Changing a minibinder against macro domain-containing protein CT2219

The target is CT2219, or possibly one domain of it: MPDNVLIHAIKADITSLTVDAIVNAANTSLLGGGGVDGAIHRAAGPKLLEACRELGGCLTGEAKITKGYRLPATFVIHTVGPVWHGGNHGEAELLASCYRNSLKLAIEHHCRTIAFPSISTGIYGYPVEQAAAIAITTVREMLADERGIEKVIFCCFSDRDLDVYQKALAAG

The starting binder has 79 residues: MKLEELKKEMTKPFLEALKKNYKKNYGEEEGEKYYKEGKEFFLKFAKEVESLMEFVDYLIQEAGENEEFAKLLKEKLAQ

This is the structural model for those sequences.
């Protein structure tokens, strides 16, 4: 692991974080949903939606980037996580792809700090323990040779999810 | 359950969930404007989609955080 990359989990409102990029757990249309997606759109203001309309949607496992507009974050990276169907439909690979593609965009835009929500663990139904393991493993693998990213935050909504992410980070 | 039956039964509840989501996110006036666009997108998608799983994923992804809708969808899929 790179010695100077900080990876940790916090319980916070991702829309309040002053980081270079926050990741949005988006839907395929990119036109805003519930949960963290709705909160990001409400906090960023209507220009975020206008920018998202111009992107023309986003496939599961892929990511696209916009400015943060009214958010303290400089960028929003929109990624679409898989819906959970029991684990036999490539969900793990698609979830890993979300983290990989989001980090790739952050690096391309010279971000040093990035915050992730818990992708797919809400109404998309991904078991949080498995999702956290994939998130942490993928971020660690992507950052093994990368020197641009200095801090990754897993931004959890609940104490339960925070505990899961903290335990998974400590185990590895 | 067959895709065409699910389309028929879930369109109205989905559009209601979508409308609530847009109004929550963007307010009454702007929410209504963007809801009409989202509705048009959905109706085209629903006409063209041929995979049950793709249709179900779209409904789950686009309905926002709506527990009533999620419960109804789960019930219909169990039939």
């Amino acid at each position: 692991m790179p010695d100077n990359v900080l990876i940790h989990a916090i319980k916070a409102d991702i829309t309040s974080l002053t980081v270079d990029a926050i990741v949005n757990a988006a839907n395929t249309s990119l036109l805003g949903g519930g949960g963290v997606d709705g909160a990001i759109h409400r906090a960023a203001g209507p220009k975020l939606l206008e920018a998202c309309r111009e992107l023309g949607g986003c496939l599961t496992g892929e990511a696209k980037i916009t400015k943060g507009y009214r958010l303290p974050a400089t960028f929003v990276i929109h990624t679409v996580g898989p819906v959970w169907h029991g684990g036999n439909h490539g969900e793990a690979e698609l979830l890993a792809s979300c983290y990989r593609n989001s980090l790739k965009l952050a690096i391309e835009h010279h971000c040093r700090t990035i915050a992730f929500p818990s992708i797919s663990t809400g109404i998309y139904g991904y078991p949080v323990e498995q999702a956290a393991a994939i998130a942490i493993t993928t971020v660690r693998e992507m950052l093994a040779d990368e020197r641009g990213i200095e801090k990754v935050i897993f931004c959890c909504f609940s104490d339960r999810d925070l505990d899961v992410y903290q335990k998974a980070l400590a185990a590895g | 359950m067959k895709l065409e039956e699910l389309k028929k039964e879930m369109t109205k509840p989905f559009l209601e969930a979508l409308k609530k989501n847009y109004k929550k996110n963007y307010g009454e006036e702007e929410g209504e404007k963007y809801y009409k666009e989202g509705k048009e997108f959905f109706l085209k998608f629903a006409k063209e989609v041929e995979s049950l799983m793709e249709f179900v994923d779209y409904l789950i992804q686009e309905a926002g955080e709506n527990e009533e809708f999620a419960k109804l969808l789960k019930e219909k899929l169990a039939q």

The target site includes a glycine-rich loop from Asn27 to Gly35, helical residues including His41, Arg42, Leu49 and Arg53, and loops carrying Val83, His85, His89, Ile123 and Tyr124. Nothing is measured in a lab: structures and outcomes alike are computed. Every mutation is in the binder, and each round is compared with the parent, the best design so far.

1. Is p.Asn25Met with p.Lys33Leu and p.Glu62Val predicted to give the better binder? Asn25 hydrogen-bonds to target Gly33 and Arg42, Lys33 has no steady partner, and Glu62 hydrogen-bonds along target Asn27 to Ser29. Yes, it is predicted to be far better, and becomes the parent. The binder shifts, setting Met25 against target Gly34 and Gly38, Leu33 against Leu49, and Val62 against Asn27. Added nonpolar contact may help, though no single mutation can take the credit.

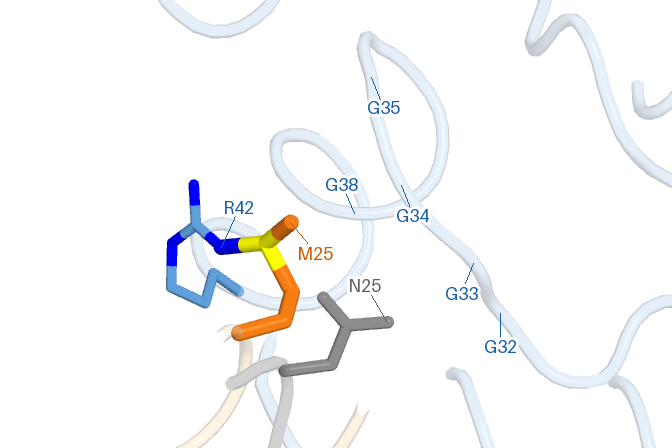
The p.Asn25Met site near target Gly33, Gly34, Gly38 and Arg42, with the old side chain gray, the new one orange and target residues blue. These views use one predicted model apiece and draw its polar contacts as dashes; the text goes by what most predictions agree on, which may be fewer bonds.

2. How do p.Tyr26Gln and p.Gln61Leu affect recognition? Tyr26 lies against target Gly38, His41 and Arg42 and bonds to the Gly33 backbone; Gln61 bonds to target Thr28 and touches Asn27 and Tyr124. Predicted recognition suffers badly. Gln26 still reaches target His41 and Arg42, while Leu61 meets Val83 and Tyr124. Losing the ring and the bonds to the loop may outweigh these contacts.

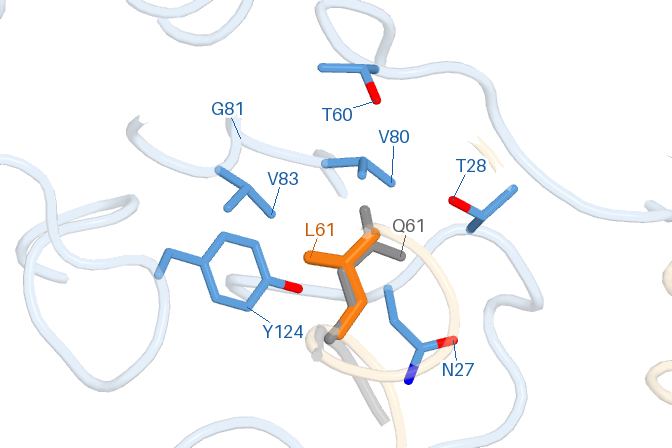
The p.Gln61Leu site with target Asn27, Thr28, Val83 and Tyr124.

3. Do p.Tyr34Leu and p.Val62Glu lose or gain affinity? Tyr34 touches target Leu31, Gly32 and Leu49 and hydrogen-bonds to His41; Val62 rests on target Asn27. Predicted affinity falls sharply. Leu34 keeps only target Leu49. Glu62 recovers its original hydrogen bonds, which apparently cannot make up for the missing tyrosine and valine.

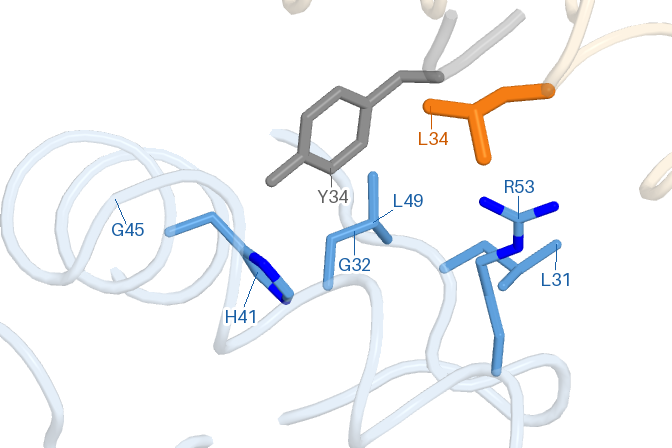
The p.Tyr34Leu site with target Leu31, Gly32, His41 and Leu49.

4. Should p.Tyr58Trp with p.Val62Ala be considered a gain-of-binding variant? Tyr58 covers target Thr28 and Ser29, and Val62 touches neighbouring Asn27. No, it is predicted to lose heavily. The binder cannot be placed reliably, so contacts offer no explanation.

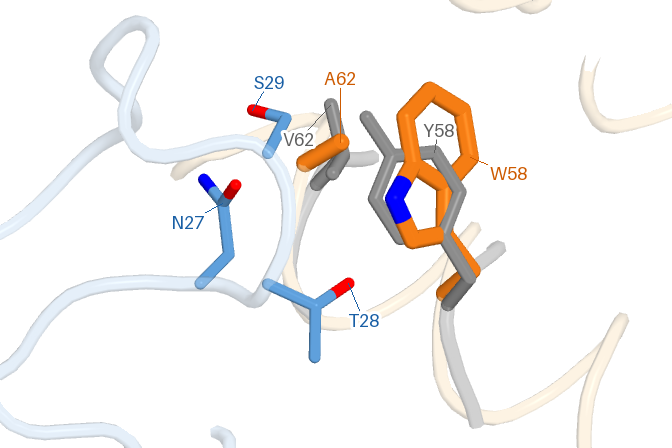
The p.Tyr58Trp and p.Val62Ala sites with target Asn27, Thr28 and Ser29.

5. What happens to binding with p.Phe41Asn and p.Gln61Phe? Phe41 sits on target Thr28, Ser29 and Leu31, and Gln61 also engages Thr28. Predicted binding decreases greatly, and no dependable arrangement emerges. A small polar asparagine may be a poor stand-in for the ring, but this round cannot separate the mutations.

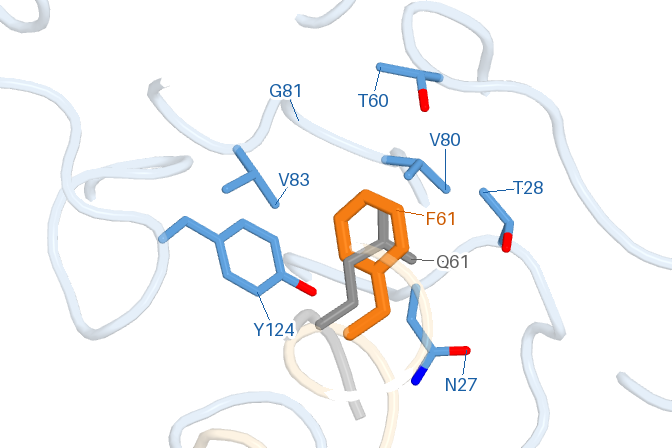
The p.Gln61Phe site with target Asn27, Thr28, Val83 and Tyr124.

6. Is it true that p.Tyr22Thr with p.Tyr26Asn binds more poorly than the parent? These tyrosines hydrogen-bond to the target backbone, Tyr22 at Leu31 and Gly32, and Tyr26 at Gly33. Yes, it is predicted to bind far more poorly. Its placement is uncertain, but the shorter side chains plausibly cannot reach the loop.

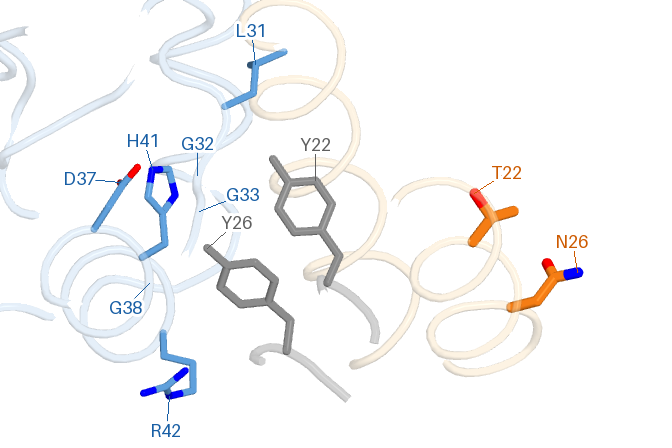
The p.Tyr22Thr and p.Tyr26Asn variant laid onto the parent's pose, near target Leu31, Gly32, Gly33 and His41.

7. Does p.Met25Asn with p.Glu30Asp make the better binder? Met25 lies on target Gly34 and Gly38, while Glu30 only grazes target Pro46. Yes, the prediction is much better, and this becomes the parent. Asn25 regains its bond to the target Gly33 backbone, and Asp30 has no lasting contact. A polar group may suit the exposed glycine backbone, although Asp30 could contribute indirectly. In hindsight, methionine probably did not drive the gain in round 1.

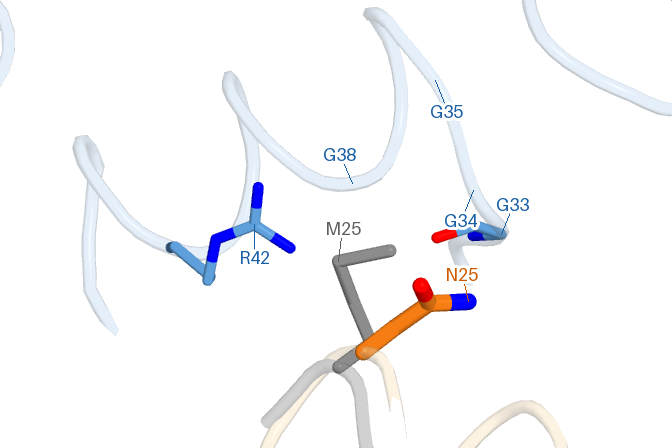
The p.Met25Asn site with target Gly33, Gly34, Gly38 and Arg42.

8. What do p.Tyr34Glu, p.Phe41Val and p.Ile60Val do to recognition? Tyr34 and Phe41 both touch target Leu31 and the surface around it, and Ile60 meets target Val83. Modelled recognition is much poorer. Glu34 forms a salt bridge with target Arg53, but Val41 keeps only Leu31 and Val60 just brushes Ile123. The charge pair seems unable to replace the lost packing.

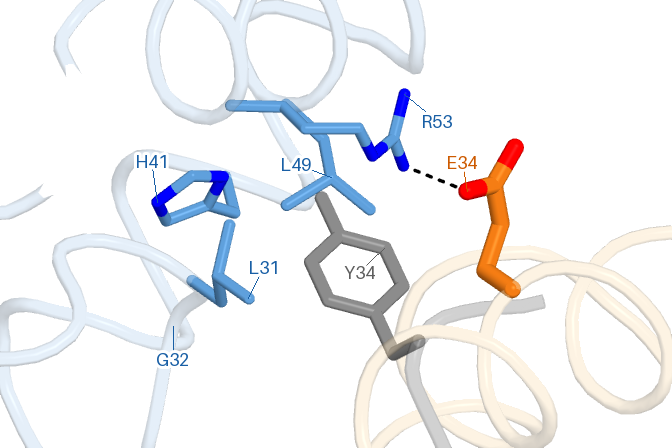
The p.Tyr34Glu site with target Leu31, His41, Leu49 and Arg53.

9. Is affinity gained or lost with p.Met53Glu and p.Ala70Lys? Met53 rests on target His89, and Ala70 makes no regular contact. Neither gain nor loss is predicted, so the parent stays. Glu53 still touches target His89 and adds a hydrogen bond to it, while Lys70 finds no partner. Histidine accepts polar and nonpolar neighbours, which may explain the tolerance.

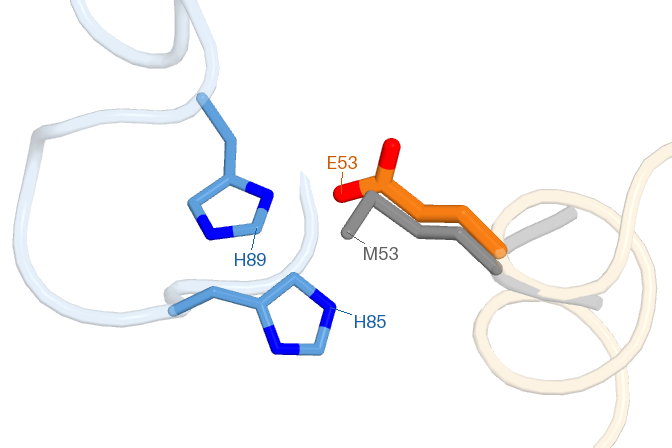
The p.Met53Glu site with target His85 and His89.

10. Does p.Glu37Lys with p.Val62Glu count as a gain of binding? Glu37 forms a salt bridge with target Arg53, and Val62 touches target Asn27. No, a large loss is predicted. Lys37 puts positive charge beside the arginine, Glu62 again bonds to the loop, and binder Phe41 loses target Thr28 and Leu31. Repulsion is a plausible cause, but so is the return of Glu62.

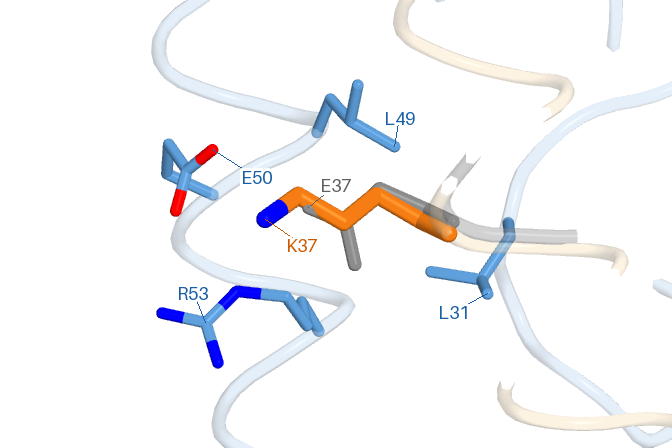
The p.Glu37Lys site with target Leu49, Glu50 and Arg53.

11. Where does binding go with p.Asn25Glu and p.Glu37Ala? Asn25 bonds to the target Gly33 backbone, and Glu37 pairs with target Arg53. Predicted binding stays put, as does the parent. Glu25 forms a salt bridge with target Arg42, while Ala37 merely touches Arg53. One bridge may offset the other, or neither may matter much.

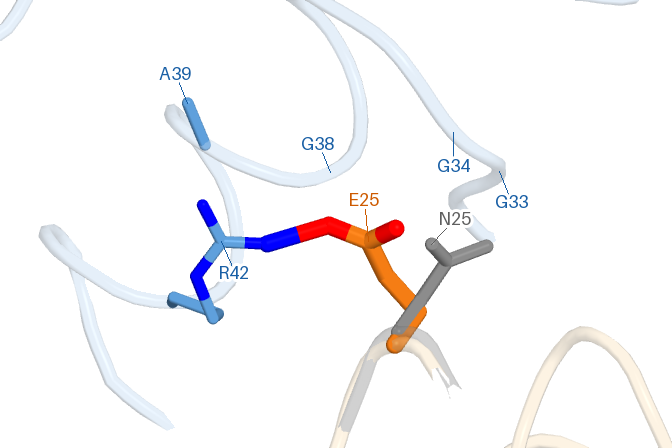
The p.Asn25Glu site with target Gly33, Gly38 and Arg42.

12. Would a colleague be right to expect poorer binding from p.Tyr22Ser, p.Tyr26Asp and p.Ile60Tyr? Tyr22 and Tyr26 bond to the target backbone at Leu31 and Gly33, and Ile60 touches target Val83. Yes, predicted binding is far weaker. Ser22 and Asp26 hold no steady contact, and Tyr60 only skims target Ile123. As in round 6, short side chains seem unable to replace the tyrosines.

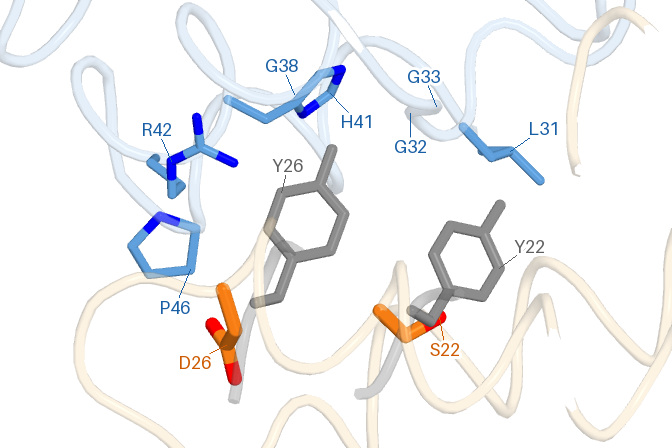
The p.Tyr22Ser and p.Tyr26Asp sites with target Leu31, Gly33, His41 and Arg42.

13. Is p.Leu33Arg with p.Phe41Leu predicted to beat the parent? Leu33 meets target Leu49, and Phe41 spans target Thr28, Ser29, Leu31 and Gly57. No, it is predicted to be far worse. The binder shifts, Arg33 finds no stable partner, and Leu41 retains only target Ser29. Both mutations remove nonpolar contact, the likely cost.

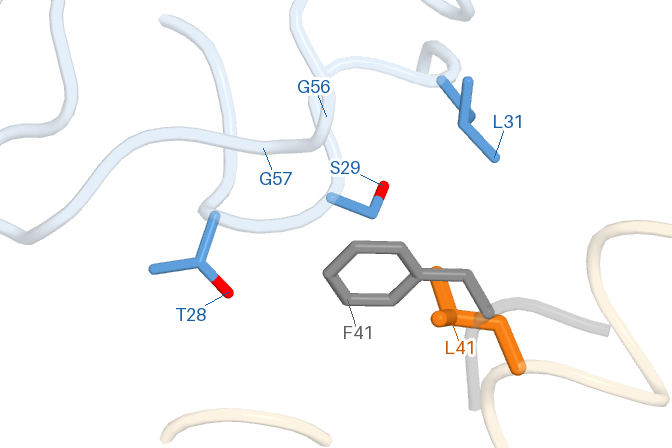
The p.Phe41Leu site with target Thr28, Ser29, Leu31 and Gly57.

14. How does recognition respond to p.Tyr26Ser, p.Phe41Leu and p.Met53Leu? Tyr26 lies along target His41 and Arg42, Phe41 covers target Thr28, Ser29 and Leu31, and Met53 touches target His89. Predicted recognition suffers greatly. Ser26 hardly reaches target Leu49 and Leu41 keeps just Ser29, though Leu53 adds His85. Binder Tyr34 also loses contacts, suggesting that the rings support one another's placement.

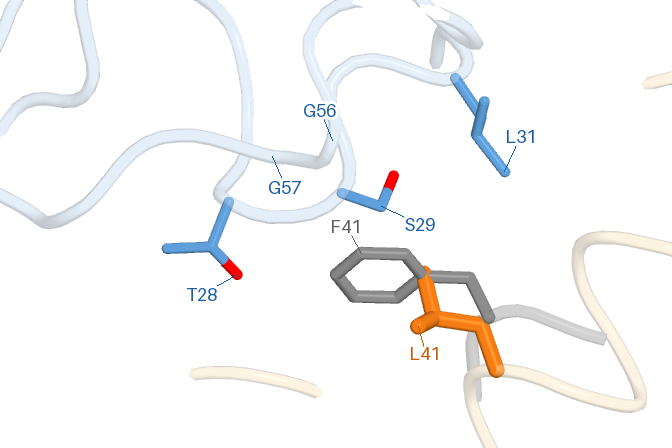
The p.Phe41Leu site with target Ser29, Leu31, Gly56 and Gly57.

15. Does affinity rise or fall with p.Glu37Met and p.Phe41Leu? Glu37 pairs with target Arg53, and Phe41 lies across the loop around target Ser29. Computed affinity falls steeply. Met37 touches the arginine without a salt bridge, and Leu41 again holds only target Ser29. Since round 11 tolerates losing that bridge, albeit alongside a new one, the missing ring is the likelier cause.

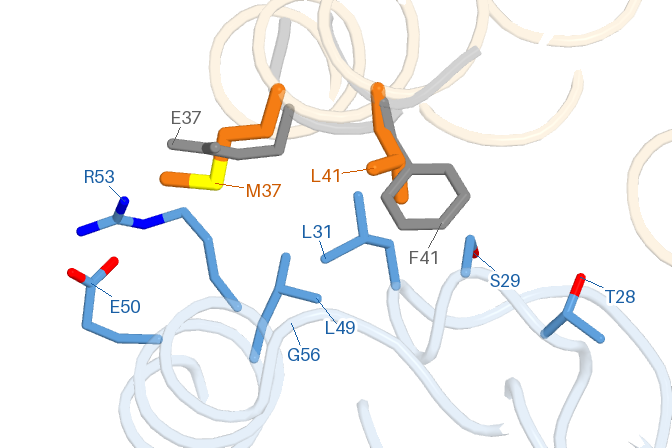
The p.Glu37Met and p.Phe41Leu sites with target Ser29, Leu31 and Arg53.

16. Is p.Met53Leu with p.Gln61Phe a gain-of-binding variant? Met53 touches target His89; Gln61 bonds to target Thr28 and contacts Asn27 and Tyr124. No, the predicted effect is neutral, and the parent is kept. Leu53 reaches target His85 and His89, while Phe61 lies on Asn27 and Gly33. Packing may compensate for the lost hydrogen bonds, which points to p.Phe41Asn as the main problem in round 5.

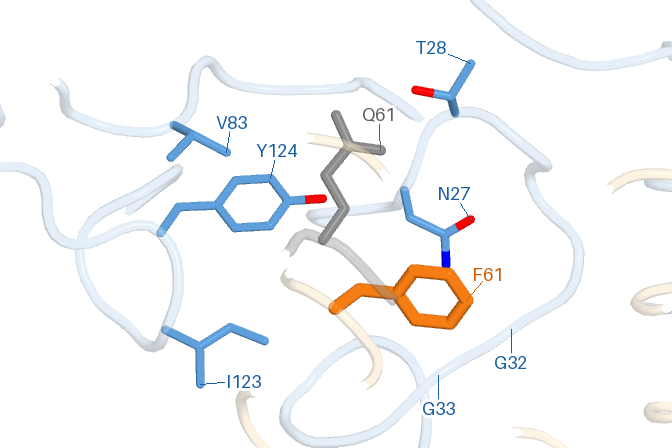
The p.Gln61Phe site with target Asn27, Thr28, Gly33 and Tyr124.

17. What becomes of binding with p.Leu33Val, p.Asp57Thr and p.Gln61Thr? Leu33 touches target Leu49, Asp57 rests on target Val83 and bonds to His85, and Gln61 bonds to target Thr28. Predicted binding drops sharply, with no trustworthy placement. These beta-branched replacements could lose reach or weaken the binder's helices, but no contacts are available to test either idea.

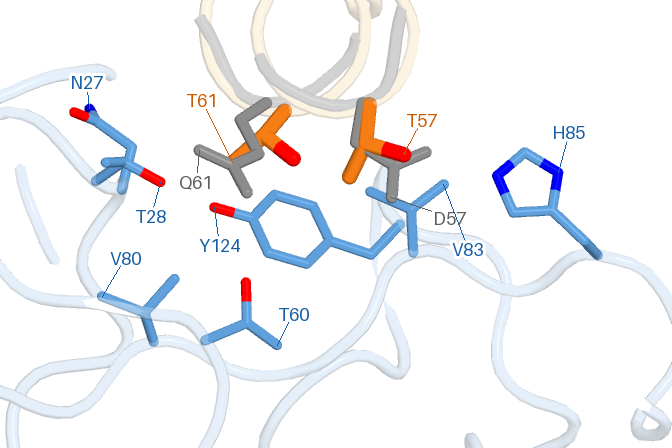
The p.Asp57Thr and p.Gln61Thr sites, with the variant laid onto the parent's pose, near target Thr28, Val83 and His85.

18. Do p.Tyr34Ile, p.Phe41Leu and p.Asp57Glu weaken binding? Tyr34 bonds to target His41, Phe41 covers the loop around target Ser29, and Asp57 bonds to target His85. Yes, predicted binding is much weaker. Ile34 touches target Leu31, Leu49 and Arg53 but loses His41, Leu41 scarcely meets the loop, and Glu57 bonds to the Val83 backbone instead. Aliphatic side chains again seem poor substitutes for the rings.

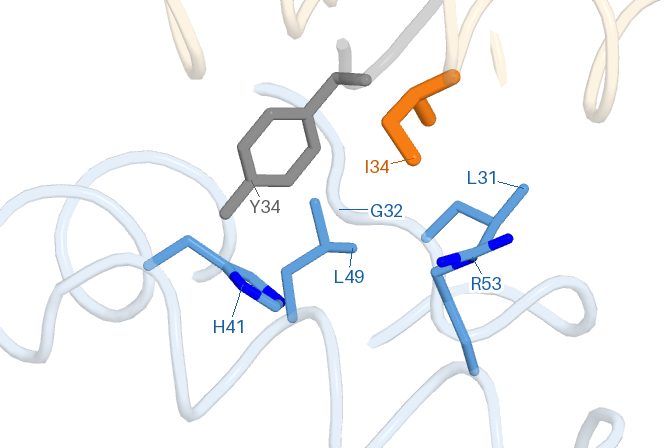
The p.Tyr34Ile site with target Leu31, His41, Leu49 and Arg53.

The best design overall comes from round 7. It differs from the start by p.Glu30Asp, p.Lys33Leu and p.Glu62Val, and is predicted to bind far better, with a confidently modelled interface.

Its sequence is: MKLEELKKEMTKPFLEALKKNYKKNYGEEDGELYYKEGKEFFLKFAKEVESLMEFVDYLIQVAGENEEFAKLLKEKLAQ

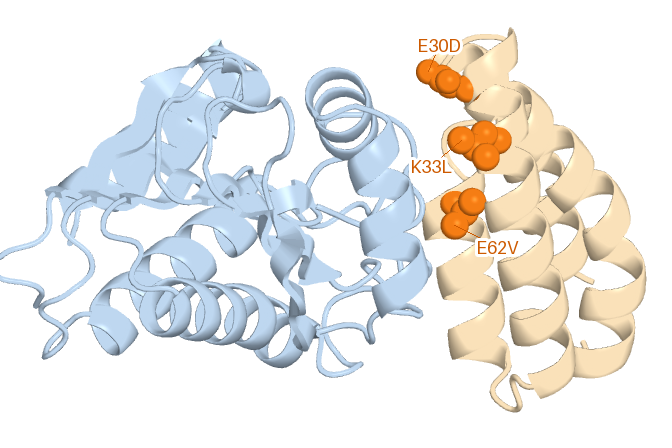
The final complex, with the target pale blue, the binder pale orange and the side chains that differ from the start as orange spheres.

For this target, the predictions favor aromatic side chains around the glycine-rich loop. Binder Tyr22 and Tyr26 bond to its backbone, Tyr34 links target Leu31, His41 and Leu49, and Phe41 covers target Thr28, Ser29 and Leu31. Every variant that replaces one of these with a smaller residue fares far worse, though always alongside other mutations.

The predictions also favor leucine at binder position 33 against target Leu49, valine at 62 against target Asn27, and a polar residue at 25. Binder Tyr58, Asp57 and Ile60 are best retained, on thinner evidence. There is latitude for glutamate or leucine at 53, phenylalanine at 61, and alanine at 37 when paired with Glu25. The predictions argue against lysine facing target Arg53, restoring Glu62, and trading aromatic packing for an extra salt bridge or hydrogen bond.